# Reshaping a minibinder for an HxlR-type protein

The starting design is a helical minibinder of 67 residues that lies against the helices of its target, an HTH hxlR-type domain-containing protein.

Target: MKLLEGRWKLVILFHLFGGRIMRFSDLERAIPGISQKMLIQQLRQMEGDGIVRRIVHHQVPPKVEYALTDWGQDLCPALDALLTWAANRPAPDDAADTADPGAPAKMAET

Starting binder: SPPSAKEVVKEAIEQAENGDEEALDYLVEYAKASPLGPILAVIIAEIFKKAGKKDLEEKFLEKFEED

Computed backbone of the complex, before any changes:
Amino acid sequence: MKLLEGRWKLVILFHLFGGRIMRFSDLERAIPGISQKMLIQQLRQMEGDGIVRRIVHHQVPPKVEYALTDWGQDLCPALDALLTWAANRPAPDDAADTADPGAPAKMAET
Amino acid sequence: SPPSAKEVVKEAIEQAENGDEEALDYLVEYAKASPLGPILAVIIAEIFKKAGKKDLEEKFLEKFEED
Repeated sequence: MKLLEGRWKLVILFHLFGGRIMRFSDLERAIPGISQKMLIQQLRQMEGDGIVRRIVHHQVPPKVEYALTDWGQDLCPALDALLTWAANRPAPDDAADTADPGAPAKMAET
Repeated sequence: SPPSAKEVVKEAIEQAENGDEEALDYLVEYAKASPLGPILAVIIAEIFKKAGKKDLEEKFLEKFEED
């Protein structure tokens, strides 16, 4: 289940990136398929990890919001750069492994 | 401070893709030790998958999930 949790954390991370501040219901609505229980668990873990901070507003009715910490905000560009680097590589490393040995393996990669 | 996570992970990914088992083990241990662990694991696995390295992706995730 660590992988599934990592996928949810990544989605939450990028929804909050850019200085966004969101209520629990906003996140739930923005992330189709996540259960309320899973979202609570992931936000709690991310708060404990120092990626997310919980903001409580003293008003009537009370409002609770979530945002990235400064460290969480810095993380997003680093991860995006890795993904961009990987997507922009000139060719898949093992394209030859997925091509038939006896077929024209030289599909146009350009 | 230390090199960015991008620089370290990028180099290790390339080495692992070239068959360097020590680089693969480094990626696993780095992800396990990081507070970013599960996020890093998803990113690294996706990179291997997009590169057509399904065996490497599977091996990485299997090692990451080991307790």

On binder helix 1, Val9 meets target Leu82, while Lys10, Ile13 and Glu14 gather around target Trp85, and Glu17 forms a salt bridge with target Arg89. The binder's loop residue Leu36 rests on target Ile51, Trp71 and Leu75. From binder helix 3, Val42 covers target Leu3, Gly6 and Arg7, and Ile43 touches target Leu10 and Leu83. Helix 4 lies beside target Lys2 and Leu3.

All structures here are generated by a model, and all binding effects are predicted from them rather than measured. Each trial alters the working design, the best one so far.

## Trial 1: P38N and V42Q

Problem: What happens when P38N and V42Q put two amides into helix 3?

Solution: Predicted affinity falls. Binder Pro38 only grazes the target, whereas Val42 fits against target Leu3, Gly6 and Arg7. A longer, polar glutamine may suit that spot poorly, but the variant cannot be placed reliably, and either substitution could be responsible.

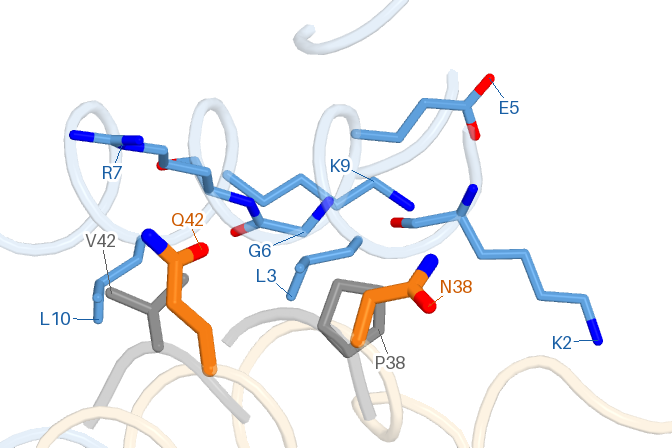
V42Q and P38N, with old side chains gray, new ones orange, and target residues including Leu3, Gly6 and Arg7 blue. These views use one predicted model apiece and draw its polar contacts as dashes; the text goes by what most predictions agree on, which may be fewer bonds.

## Trial 2: I43Y

Problem: How does an aromatic ring in helix 3, I43Y, fare?

Solution: The predicted effect is negative. Binder Ile43 sits against target Leu10 and Leu83, and with tyrosine the model finds no dependable arrangement. The ring and its hydroxyl are probably too bulky or polar for this hydrophobic patch.

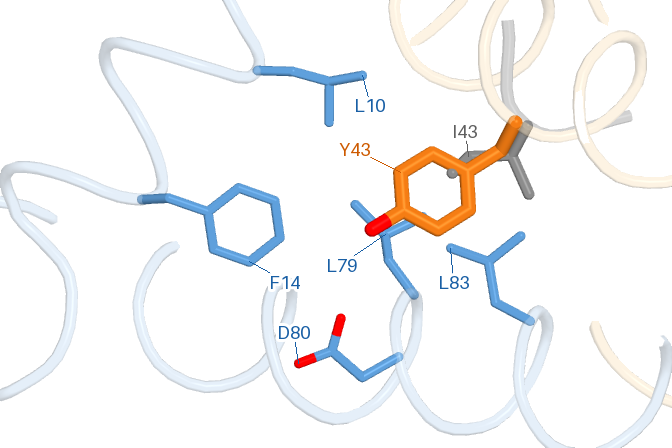
I43Y beside target Leu10, Leu79 and Leu83.

## Trial 3: K10F and I47E

Problem: K10F removes a charge from helix 1, and I47E adds one to helix 3. What follows?

Solution: The variant is less likely to bind, by the model. Binder Lys10 originally touches target Trp85, and binder Ile47 touches target Ala86; the new contacts are uncertain. A carboxylate beside alanine could be costly, though the phenylalanine may also contribute.

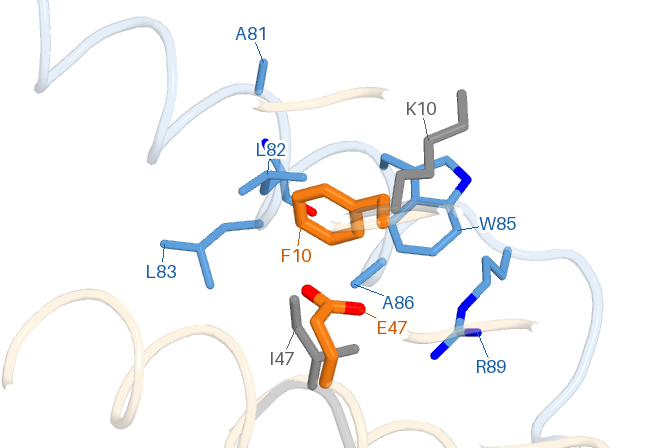
K10F and I47E, overlaid on the earlier pose, near target Trp85 and Ala86.

## Trial 4: L61V

Problem: Does shortening a helix 4 side chain with L61V matter?

Solution: Predicted affinity rises sharply, and L61V enters the working design. Both leucine and valine touch target Leu3, so the contacts do not explain the gain. Perhaps the smaller side chain lets the helix settle more comfortably.

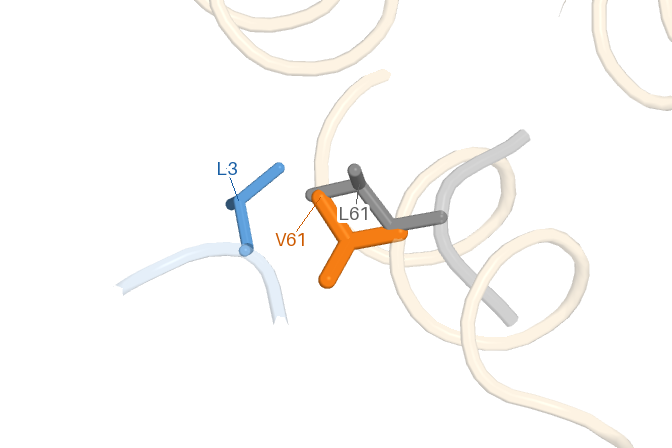
L61V next to target Leu3.

## Trial 5: P2L, K6V, L36I and P38D

Problem: What comes of combining P2L and K6V in helix 1, L36I in the loop and P38D in helix 3?

Solution: The predicted effect is positive, and all four are kept. Binder positions 2 and 6 previously lacked stable contacts; now Leu2 reaches target Asp74, and Val6 meets target Ala78 and Leu82. Binder Ile36 retains leucine's partners. Where proline only skimmed the surface, binder Asp38 rests on target Gly6 and forms a salt bridge with target Lys9, despite the like charge of target Glu5 nearby.

The binder also shifts, bringing its Val9 against target Leu82 and its Ile43 against target Leu79. Wider hydrophobic coverage and charge pairing may both help, but no substitution earns individual credit.

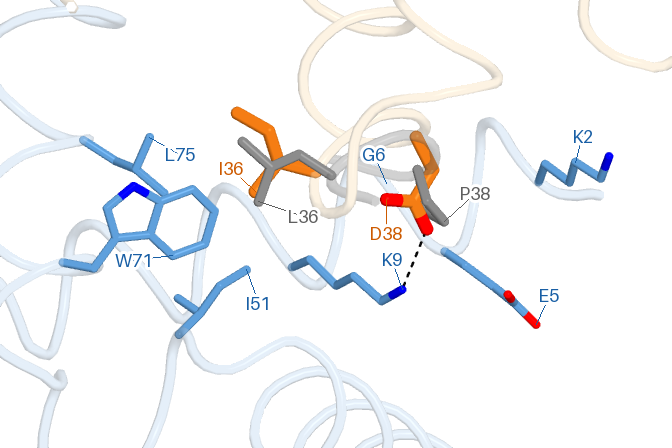
L36I and P38D with target Glu5, Lys9, Ile51, Trp71 and Leu75.

## Trial 6: K50E

Problem: What does reversing a helix 3 charge with K50E do?

Solution: Predicted affinity is about unchanged, so lysine stays. Neither side chain holds a steady contact, which may explain the indifference. Elsewhere, binder Leu2 gains target Ala78, while binder Glu65 loses a hydrogen bond to the backbone of target Met1.

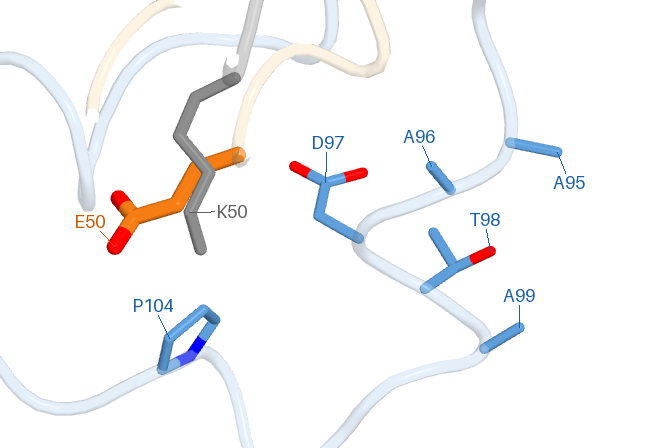
K50E with target Ala96, Asp97 and Thr98.

## Trial 7: E14I, I36N, V42M and I43Y

Problem: How does the design respond to E14I, I36N, V42M and I43Y together?

Solution: It is far less likely to bind, by the model, and has no trustworthy placement. The substitutions alter helix 1 at target Trp85, the loop at target Ile51, Trp71 and Leu75, and helix 3 at target Leu3 and Leu10. I43Y is already unfavorable alone, and a polar asparagine facing hydrophobic partners may add to the cost.

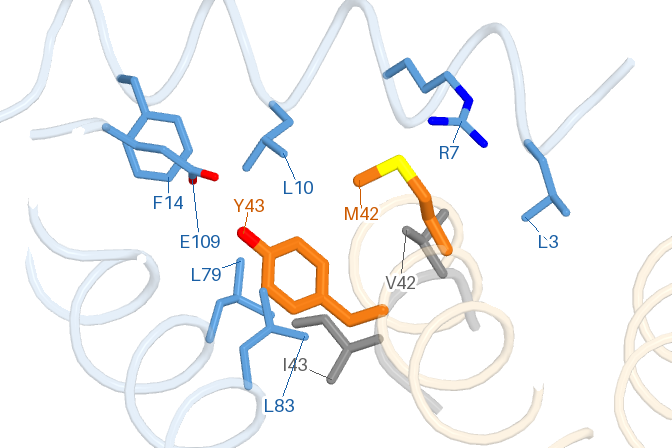
I43Y and V42M near target Leu3, Arg7, Leu10 and Leu83.

## Trial 8: V6F

Problem: What if V6F enlarges a hydrophobic side chain on helix 1?

Solution: The predicted effect is roughly neutral, and valine remains. Phenylalanine keeps target Ala78 and Leu82 and adds Leu79, but binder Leu2 loses target Asp74 and binder Val9 loses target Leu82. The gain and losses plausibly cancel.

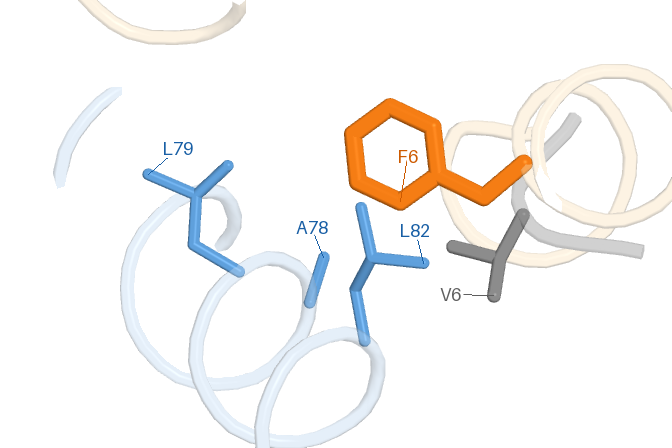
V6F beside target Ala78, Leu79 and Leu82.

## Trial 9: K10D

Problem: K10D turns a basic residue on helix 1 acidic. What is the result?

Solution: Predicted affinity falls steeply. Aspartate still touches target Trp85, but binder Leu2, Val9 and Glu14 lose target Asp74, Leu82 and Trp85, respectively. Lysine's long chain and positive charge can both suit an aromatic ring, and may help seat the whole helix.

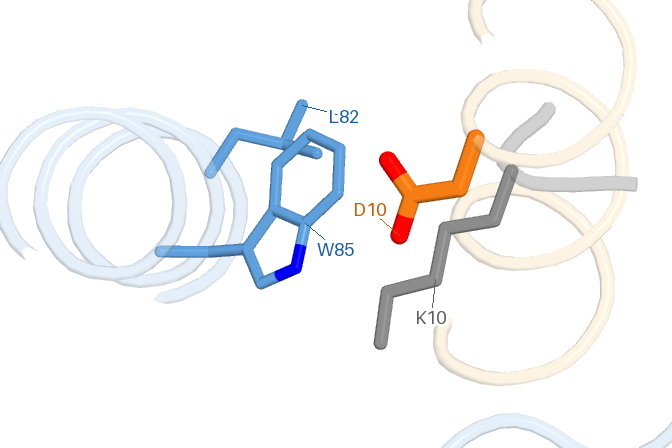
K10D with target Leu82 and Trp85.

## Trial 10: I36L, I43M, K49G and V61L

Problem: What happens when I36L and V61L restore two starting residues, alongside I43M and K49G in helix 3?

Solution: The predicted effect is strongly negative. Binder Leu36 keeps only target Leu75, Met43 loses target Leu82, and binder Glu65 loses its hydrogen bonds to the target backbone. Binder position 49 has no stable contact either way, though glycine can weaken a helix. Undoing the favorable L61V probably contributes.

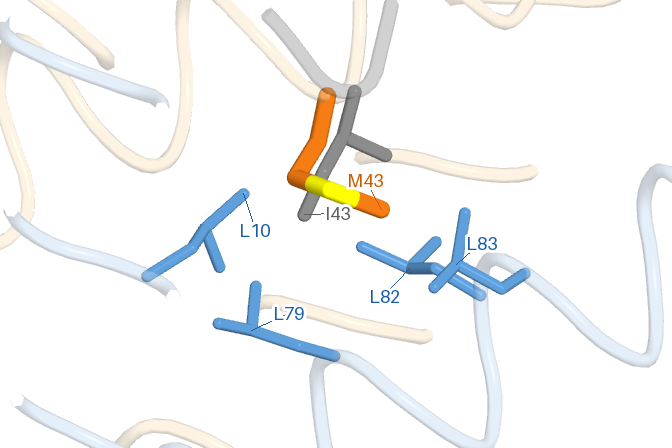
I43M among target Leu10, Leu79, Leu82 and Leu83.

## Trial 11: K10Q, I39E, A41K and E66R

Problem: Where does redistributing charge through K10Q, I39E, A41K and E66R lead?

Solution: Binding becomes much less likely, by the model, and the variant's position is unresolved. Binder Ala41 and Glu66 are peripheral in the working design, whereas Lys10 lies on target Trp85 and Ile39 on target Lys9. Disturbing those two contacts seems the likelier cause, even though glutamate could in principle pair with lysine.

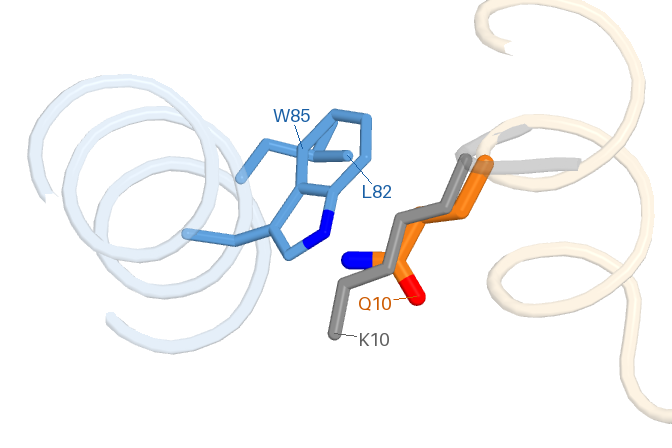
K10Q, overlaid on the earlier pose, beside target Leu82 and Trp85.

## Trial 12: K10F

Problem: How does K10F behave on its own?

Solution: Predicted affinity falls a long way. Phenylalanine keeps target Trp85 and adds Leu82, and binder Ile39 gains target Leu79. However, binder Leu2, Val6 and Ile43 lose target Asp74, Ala78 and Leu10, respectively. The ring seems to gain local packing at the expense of the wider fit.

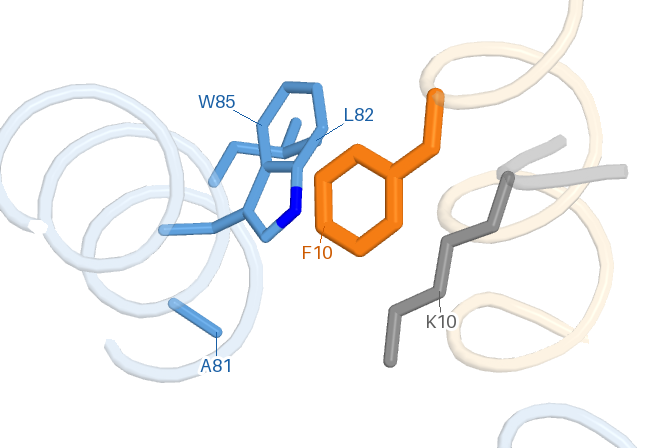
K10F near target Ala81, Leu82 and Trp85.

## Trial 13: K50M

Problem: What does trading a charge for an uncharged chain, K50M, bring?

Solution: The design is more likely to bind, by the model, and K50M is carried forward. Lysine has no lasting partner here, but methionine lies against target Ala86 and Ala87. It probably extends the hydrophobic interface in a way that neither lysine nor glutamate does.

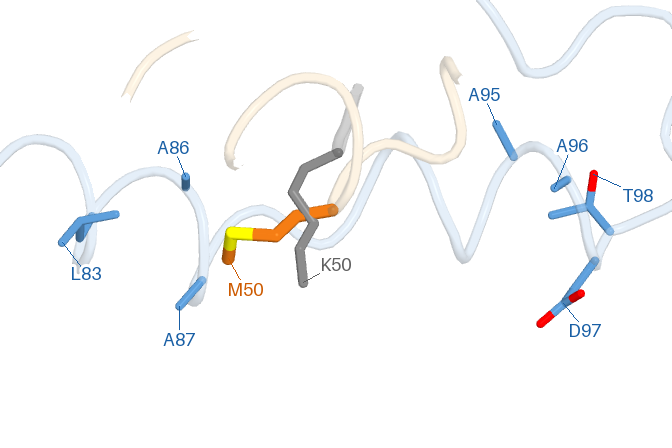
K50M with target Leu83, Ala86 and Ala87.

## Trial 14: D38N, I39L, I43M and A51S

Problem: What do four conservative helix 3 substitutions, D38N, I39L, I43M and A51S, add up to?

Solution: Their predicted effect is strongly negative. Binder Asn38 loses the salt bridge to target Lys9, and Met43 exchanges target Leu82 for Leu79. Binder Leu39 adds target Leu10, and Ser51 hydrogen-bonds to target Arg89. The lost charge pair or methionine's longer chain may outweigh those additions.

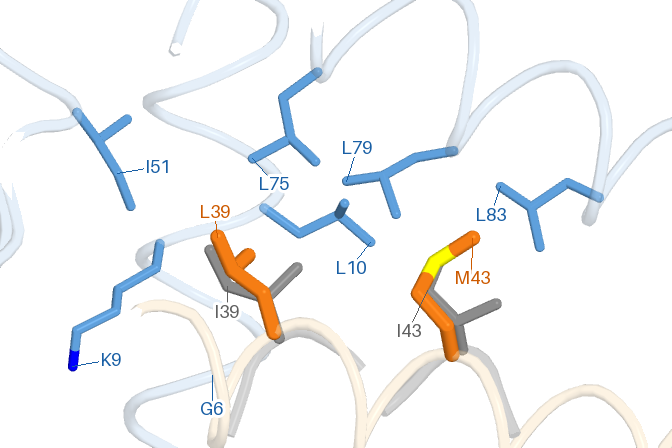
I43M and I39L near target Lys9, Leu10, Leu79 and Leu83.

## Trial 15: I13L

Problem: Does moving a side-chain branch on helix 1 with I13L make a difference?

Solution: Predicted affinity holds about level, and the substitution is not kept. Both isomers touch target Trp85, which apparently accepts either shape. Binder Leu2 gains target Ala78, while binder Ile47 loses target Trp85.

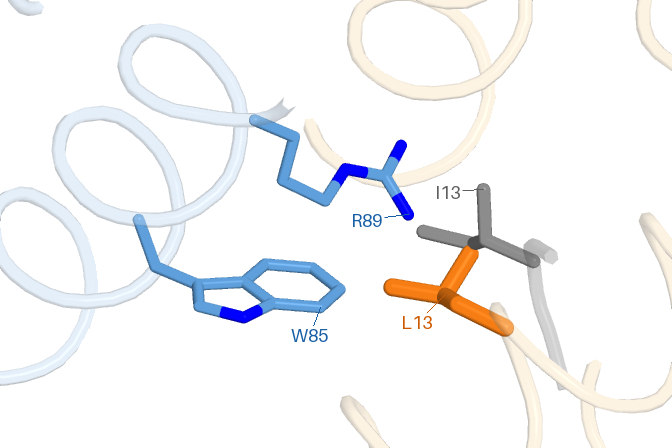
I13L beside target Trp85 and Arg89.

## Trial 16: I13V and I43V

Problem: I13V and I43V each remove one carbon. How does the pair fare?

Solution: Predicted affinity rises, and both join the working design. Binder Val13 retains target Trp85, and Val43 retains target Leu10, Leu82 and Leu83. Binder Leu2 gains target Ala78 and Glu46 gains target Leu83, while Ile47 loses target Leu82. Smaller side chains may allow closer seating, but neither substitution is tested alone.

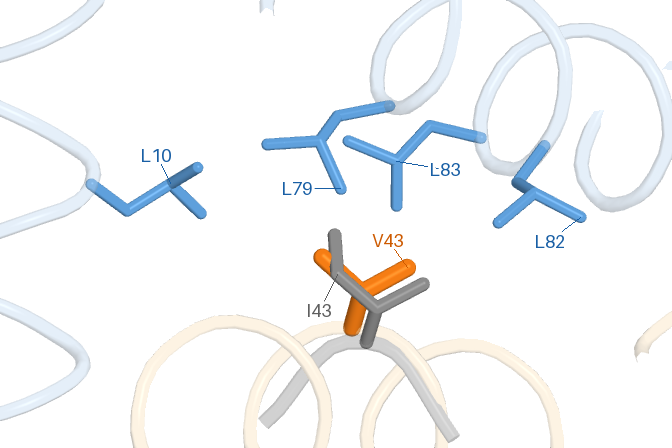
I43V among target Leu10, Leu79, Leu82 and Leu83.

## The final design and what the target wants

The best design overall: SLPSAVEVVKEAVEQAENGDEEALDYLVEYAKASPIGDILAVVIAEIFKMAGKKDLEEKFVEKFEED

It carries P2L, K6V, I13V, L36I, P38D, I43V, K50M and L61V. Its interface is modelled confidently, and its predicted affinity is far above the starting design's.

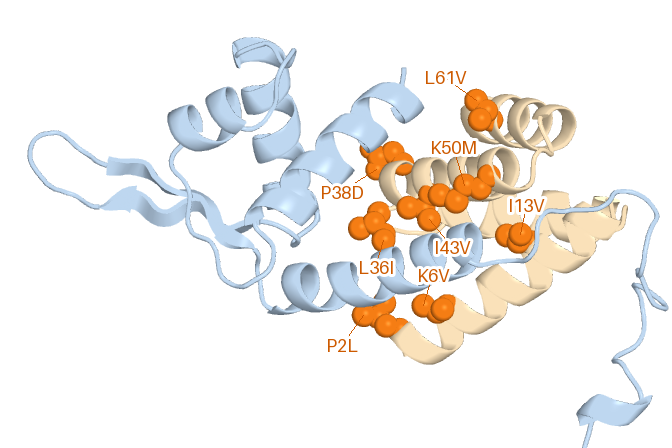
The final complex, with the target pale blue, the binder pale orange and the substituted side chains as orange spheres.

The predictions favor compact hydrophobic side chains against this target's leucines. The clearest case is binder Val61 on target Leu3. Binder Val6, Ile36, Val42 and Val43 fit the pattern, though their support comes from combined substitutions. Longer hydrophobic chains suit the edges, with binder Met50 on target Ala86 and Ala87, and binder Leu2 by target Trp71 and Leu75.

They also favor keeping binder Lys10 on target Trp85, with an aliphatic neighbor at position 13. The preferred design pairs binder Asp38 with target Lys9, Glu17 with target Arg89 and Lys53 with target Asp94, while binder Glu65 hydrogen-bonds to the target backbone.

On the binder, the predictions argue against aspartate or phenylalanine at 10, tyrosine at 43 and leucine at 61. Less directly, they discourage methionine at 43 and polar replacements at 36, 39, 42 and 47.